# Shaping a nanobody against a Bacteroidota N-acetyltransferase

The starting design was a 126-residue nanobody that sat across a strand and the neighbouring helices of an N-acetyltransferase from Bacteroidota. All structures and outcomes here were predicted rather than measured, so real binding may differ.

Target sequence: MDTYNIILELDERGHGAFFLNDDQEKVGEMVVAITATRLTVYHTEINPEYEGKGLSKLLLEAMVAHARQKKLMVIPLCAYVHTQFKRHPEQYNDIWLH

Starting nanobody: QVQLVESGGALVQPGGSLRLSCAASGFISSITATRWYRQAPGKEREWVAAIISYDGDTQYEDSVKGRFTISRDDARNTVYLQMNSLKPEDTAVYYCAAQVLDIDFEFNGYTYSLHWGQGTQVTVSS

This is the structural model for those sequences.
Amino acid sequence: MDTYNIILELDERGHGAFFLNDDQEKVGEMVVAITATRLTVYHTEINPEYEGKGLSKLLLEAMVAHARQKKLMVIPLCAYVHTQFKRHPEQYNDIWLH
Amino acid sequence: QVQLVESGGALVQPGGSLRLSCAASGFISSITATRWYRQAPGKEREWVAAIISYDGDTQYEDSVKGRFTISRDDARNTVYLQMNSLKPEDTAVYYCAAQVLDIDFEFNGYTYSLHWGQGTQVTVSS
């Protein structure tokens, strides 16, 4: 399968997730809450059969693109995202709400 | 459009080394990652390694960790796969693929698609 698709789905209060799919099969998700100015990431999960393939980076990249497009500052409560921001501050300091 | 040209595939003995190249041209700024895959006869194509364009992070499939290294030369728009300690089970056609992100802002959709090279044959045999 050569295509992954991520759809951001939010309820009326701005709570939801970026859902990563391989065709129609769920691969993983990044759980978020989004306000007018902020994007909080609560956790990131890849289904075990898809682990070790670098797929969590797709969720990270989609979330970052969304935050930049919507001019949101990101609160990384998720350990994965926090580690990525800390590891690459020159890439993420524009959107990282410390 | 992105175009990819692989090179470097060869016949090598077990324990040997080989470096594959993946040269990119066209709309290369749209590439978010470069990935190597391989397909052995009678098997499905499997992921081998990836390098992320914006931060240079690398990831490897477990069976190649410590033996294969992915790297890049930004000046030449080329990604390399250095393969050491080659085994007969590494025999395959190796493909590079450019991962391109397409964003549909109207529907909040983020589609990653792969644009493939034509492949290069690696054969590990006595």

Numbering runs sequentially along each chain, without an antibody scheme. The nanobody's CDR3 loop lay alongside the target's N-terminal stretch, where binder N108, Y110, Y112 and L114 paired backbone to backbone with target L8, I6, Y4 and D2. In CDR2, binder D55 and D57 formed salt bridges with target K57, while binder Y54 rested against target E61 and Q91. Binder T32, in CDR1, also met target E61.

## CDR2 and the target's helices

Trial 1, Y54N, ranked far better than the start. The tyrosine had leaned on target E61 and Q91 and hydrogen-bonded to target Y92, whereas asparagine kept only a backbone hydrogen bond to Q91. A predicted gain despite lost contacts suggested that the large ring had fitted poorly. This variant became the working design.

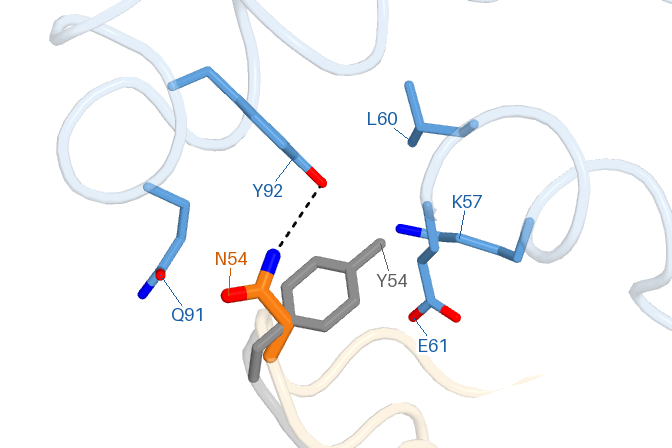
Y54N beside target E61, Q91 and Y92, with the old side chain in gray, the new one in orange and target residues in blue. Only one of the repeated predictions is pictured each time, with dashes for its possible hydrogen bonds; only those that persist from model to model count as bonds in the text.

Trial 2, D57Y+Q59N, brought a large predicted loss and was set aside. Binder D57 had made a salt bridge with target K57 and a hydrogen bond to target H88, while binder Q59 only grazed the surface. The variant could not be placed reliably. Removing the negative charge was a plausible cause, though neither substitution was tested alone.

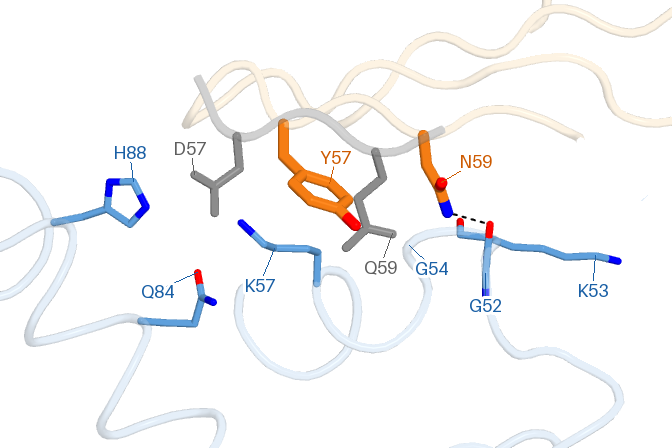
D57Y+Q59N with target K53, G54, K57 and H88.

With N54L+F107R in trial 3, the modelled interaction got stronger. Leucine traded the backbone bond to target Q91 for packing against target Y92, whose ring suits a nonpolar neighbour. In CDR3, F107 had lacked a steady partner, and arginine only brushed target I7. Binder Y112 lost contact with target I6. Leucine seemed the likelier contributor, but the effects were not separated, and both substitutions were carried forward.

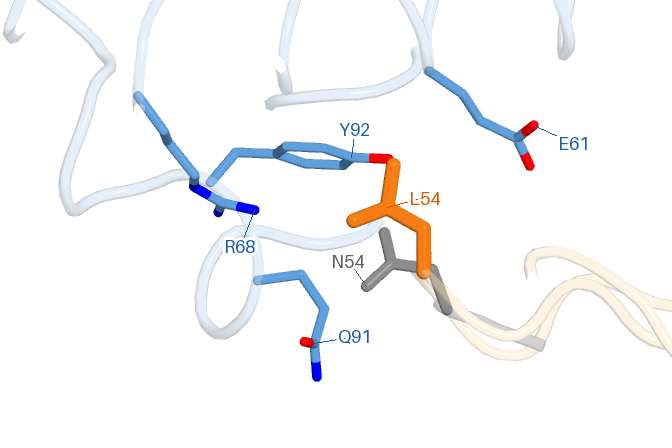
N54L among target E61, Q91 and Y92.

Trial 4, T32L+Q59T, ranked far worse than the working design. Binder T32 and Q59 had made only glancing contact with target E61 and G54, respectively. The variant had no dependable pose, which those light contacts did not explain.

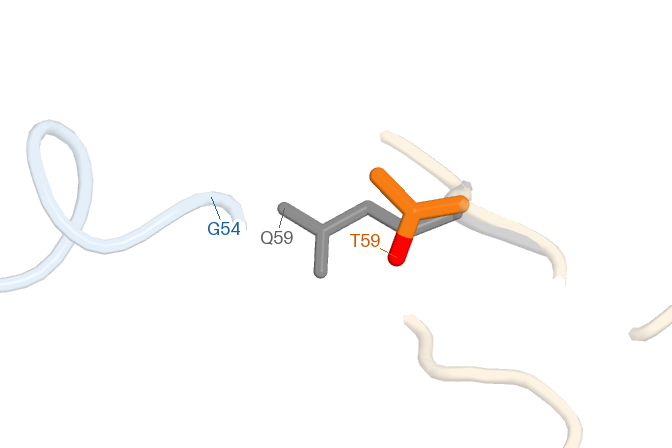
Q59T near target G54, with the variant laid onto the earlier design's pose.

## CDR3 and the surface around target L58 and E61

In trial 5, Y110K+Y112T made the modelled interaction much weaker. Binder Y110 had nestled against target I6, F18 and A62 and hydrogen-bonded to H66. Binder Y112 had covered target Y4 and L58, with hydrogen bonds to E61 and the L58 backbone. No reliable placement remained, probably because a charged chain and a short polar one could not cover this largely nonpolar surface.

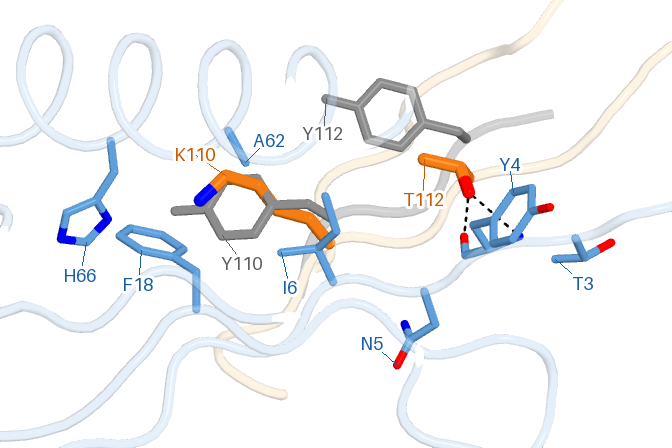
Y110K+Y112T facing target Y4, I6, F18, A62 and H66.

Trial 6 combined D57E+Q99G, for a large predicted loss. Binder D57 had engaged target K57 and H88, and binder Q99 had skimmed target L58 and E61. The new pose was uncertain. Glutamate kept the charge but may have held it too far out, or glycine may have loosened CDR3.

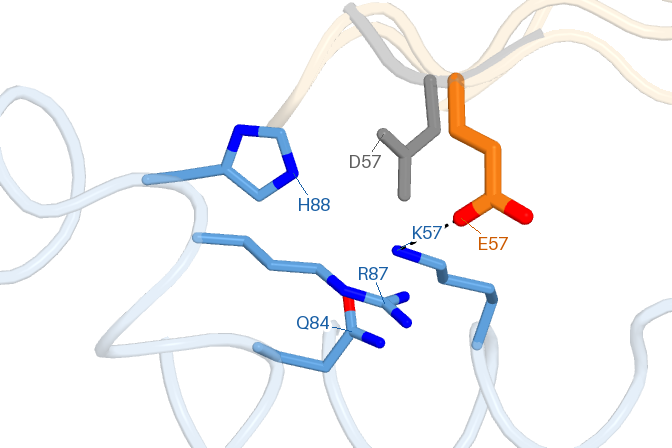
D57E near target K57, R87 and H88.

T32Y, alone in trial 7, ranked far worse. Where threonine had hardly reached target E61, tyrosine pressed on both L58 and E61. Meanwhile, binder D57 lost its packing on target K57 and its hydrogen bond to target H88, and binder Y112 lost its bond to target E61. The added bulk appeared to disturb both neighbouring loops.

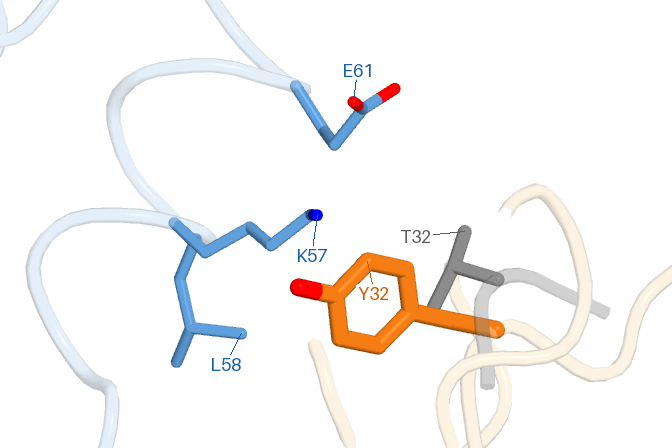
T32Y beside target K57, L58 and E61.

Trial 8, Y112L, left the modelled interaction much weaker. The tyrosine's contacts with target Y4, L58 and E61 gave way to an unresolved pose. Leucine is hydrophobic but lacks both the flat ring and the hydroxyl, so hydrophobicity alone seemed insufficient here.

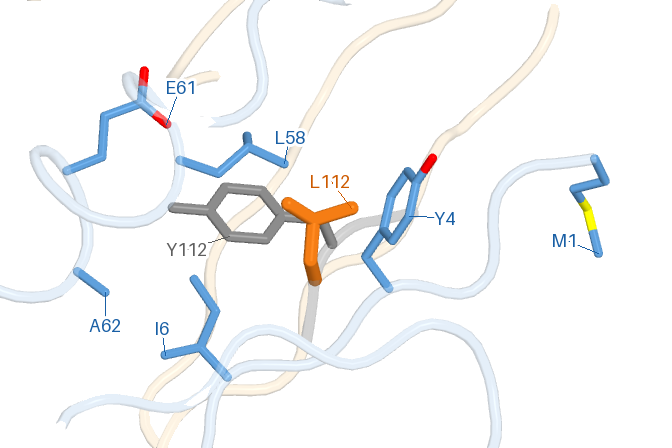
Y112L among target Y4, I6, L58 and E61.

Trial 9, G109T+Y112F, produced a predicted gain. Threonine rested on target I7, which glycine had only grazed. Phenylalanine gave up the hydroxyl's hydrogen bonds, kept the backbone pairing with target Y4, and settled against target I6, L58 and E61. Elsewhere, binder D55 gained contact with target Q91, and binder Q99 a hydrogen bond to target E61. Threonine's preference for strands or the ring's new seating could have helped. Both substitutions entered the working design.

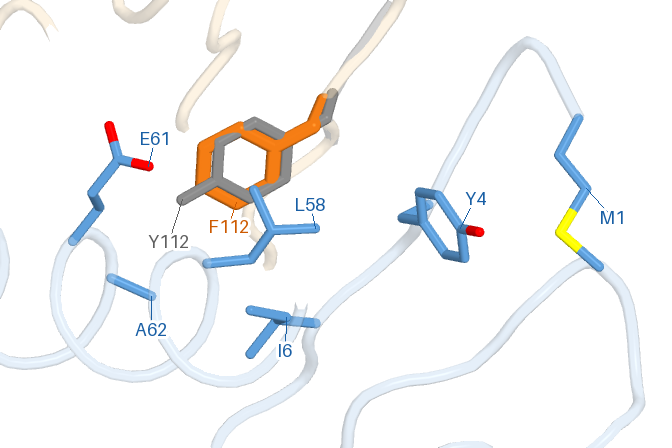
Y112F with target Y4, I6, L58 and E61.

In trial 10, F105D+F112Y ranked worse. Binder position 105 exchanged packing on target Q69 for a salt bridge with target K70. The restored tyrosine recovered its hydrogen bonds but left target I6. Binder D57 gained a salt bridge with target R87, while binder L114 lost its backbone pairing with target D2. The added polar contacts apparently did not repay the lost packing and pairing.

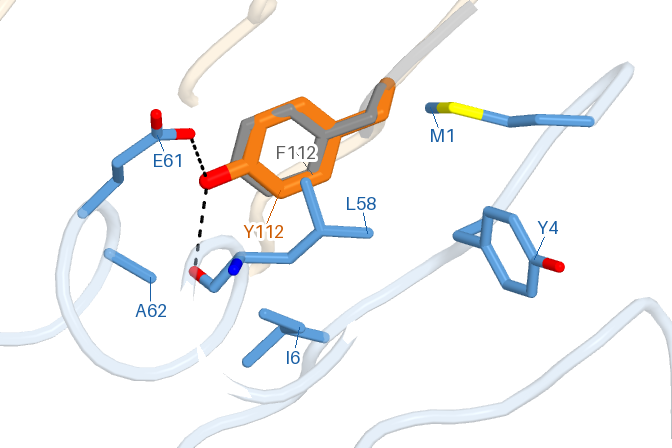
F112Y beside target Y4, I6, L58 and E61.

## Along the target's strand and around its H88 and Y92

With L54S+N108G in trial 11, the modelled interaction got weaker. Serine replaced leucine's packing on target E61 and Y92 with a backbone bond to Q91. Glycine still paired with the backbone of target L8 but no longer packed against it. Binder D55 and D57 also shed contacts. Each smaller residue covered less surface, so either could have been responsible.

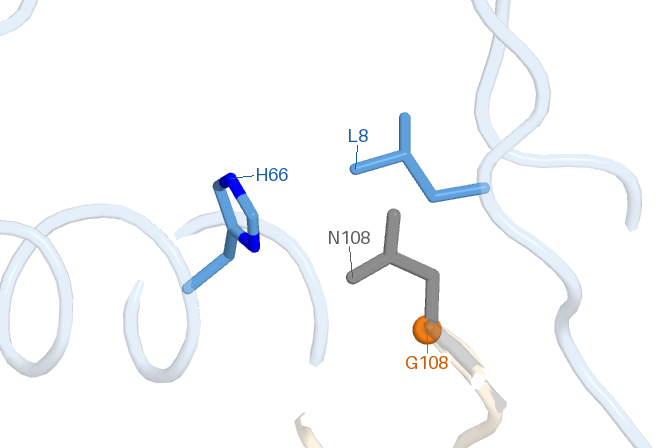
N108G near target L8 and H66.

Trial 12, Y110S+F112R, gave a large predicted loss. The two rings had covered target I6, F18, L58 and A62, and without them no trustworthy pose emerged. As in trial 5, polar and charged replacements seemed ill suited to this patch.

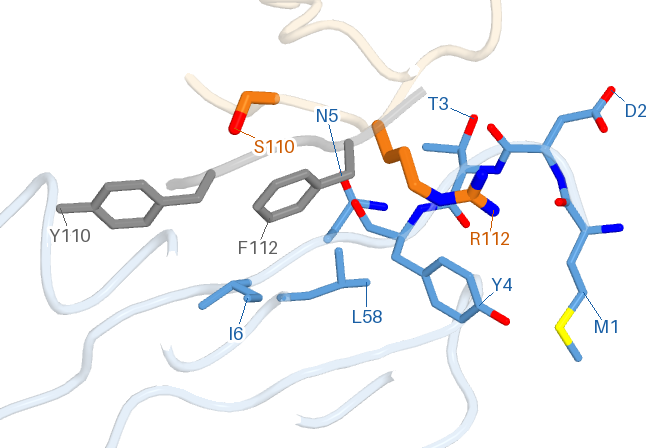
Y110S+F112R laid onto the earlier design's pose, near target Y4, I6 and L58.

Trial 13, D55Q, ranked far worse. The aspartate had formed a salt bridge with target K57 and a backbone hydrogen bond to target H88. Glutamine lost both, although it bonded to target Q84 and kept contact with H88, Q91 and Y92. Binder L54 also came away from target Y92. The site appeared to favor a short, negatively charged side chain.

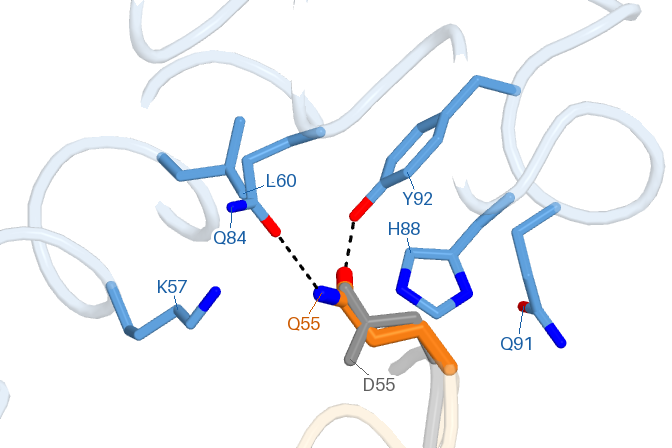
D55Q among target K57, Q84, H88 and Y92.

In trial 14, L54S+Q99R led to a predicted loss. Arginine turned a hydrogen bond with target E61 into a salt bridge and lay against target L58. Serine, however, scarcely reached leucine's former partners, and binder D55 lost its backbone bond to target H88 and its hold on target Y92. Both S54 variants had loosened D55, suggesting that leucine supported its neighbour, although serine was never tested alone.

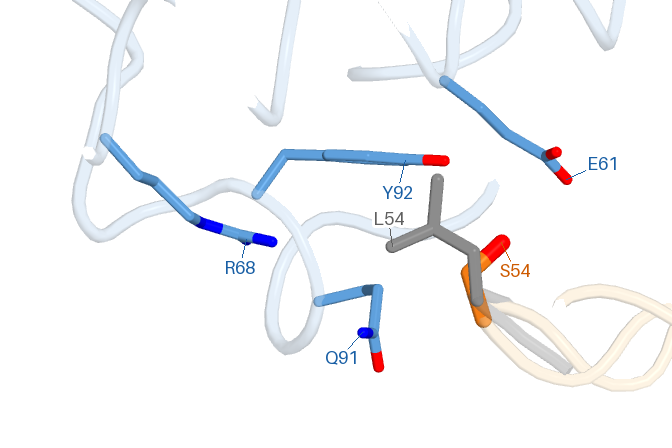
L54S facing target E61, Q91 and Y92.

Trial 15, Q59T+S113N, made the modelled interaction much weaker. Before and after, binder position 59 only skimmed the area of target G54, and position 113 that of target T3. Binder D57 gained a salt bridge with target R87, but binder D55 lost contacts with target H88, Q91 and Y92. The substituted residues' own contacts offered no clear explanation.

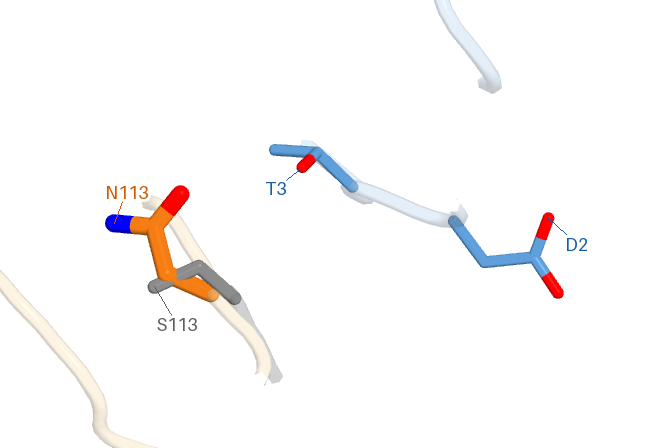
S113N beside target D2 and T3.

D55E+S113Y, in trial 16, ranked far worse. Tyrosine added packing on target T3. Glutamate preserved the salt bridge with target K57 but lost the backbone bond to H88 and the packing on Q91. Binder L54 shifted from target Y92 to Q91, and binder D57 stopped packing on target K57. Length may have mattered as well as charge at position 55, though S113Y could have contributed.

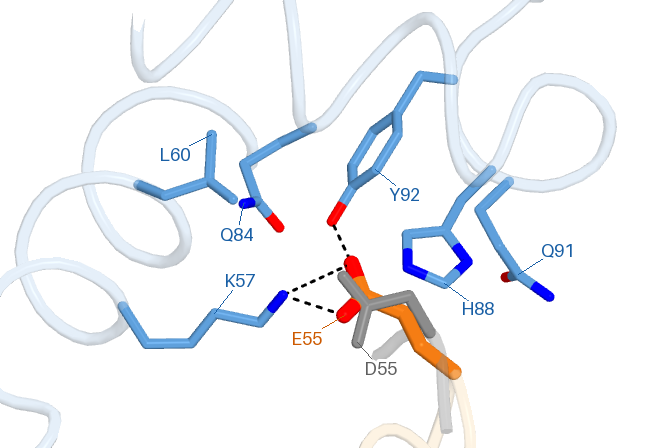
D55E with target K57, H88, Q91 and Y92.

Trial 17, F112Q, caused a large predicted loss. Glutamine kept the backbone pairing with target Y4, lay against Y4 and L58, and hydrogen-bonded to E61, but lost the ring's packing on I6 and E61. CDR2 gained a salt bridge with target R87 while losing contacts with target H88 and K57. A polar bond seemed a poor replacement for the aromatic surface.

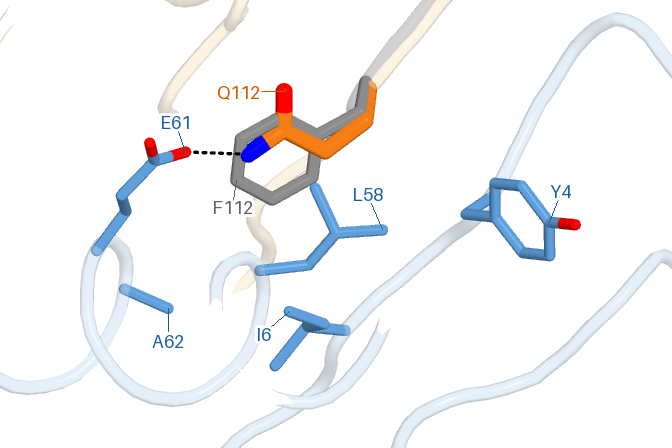
F112Q among target Y4, I6, L58 and E61.

## The interface as a whole

The best design came from trial 9. It carried Y54L+F107R+G109T+Y112F relative to the start, ranked far better, and had a confidently predicted interface.

Final nanobody: QVQLVESGGALVQPGGSLRLSCAASGFISSITATRWYRQAPGKEREWVAAIISLDGDTQYEDSVKGRFTISRDDARNTVYLQMNSLKPEDTAVYYCAAQVLDIDFERNTYTFSLHWGQGTQVTVSS

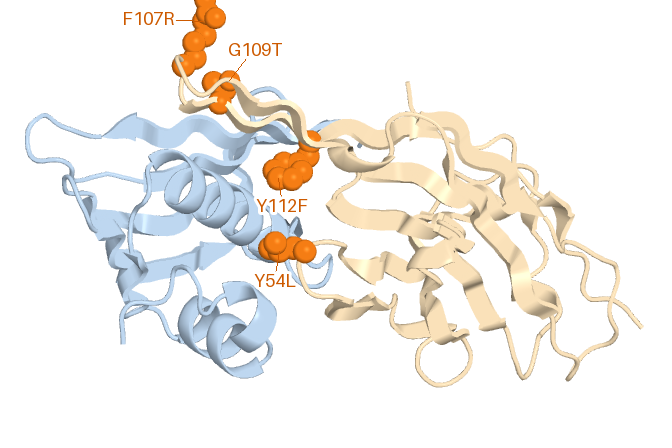
The whole final complex, with the target in pale blue, the binder in pale orange and side chains that differ from the start as orange spheres.

The predictions favored a CDR3 paired along the target's N-terminal strand, with aromatic rings at binder positions 110 and 112 covering target I6, F18, L58 and A62. Phenylalanine and tyrosine both served at 112. The designs with phenylalanine ranked better, though each comparison included a second substitution. Binder T109 added packing, while R107 had no clear role.

In CDR2, the predictions favored short acidic side chains at 55 and 57, beside target K57 and H88, and a medium-sized residue at 54, with leucine in the best design. They disfavored tyrosine at binder positions 32 and 54 and nonaromatic residues at 112. Every variant that replaced binder Q59 also ranked far worse, though always with another substitution. Added salt bridges and hydrogen bonds brought no predicted gain when the CDR3 pairing or the D55 contacts gave way.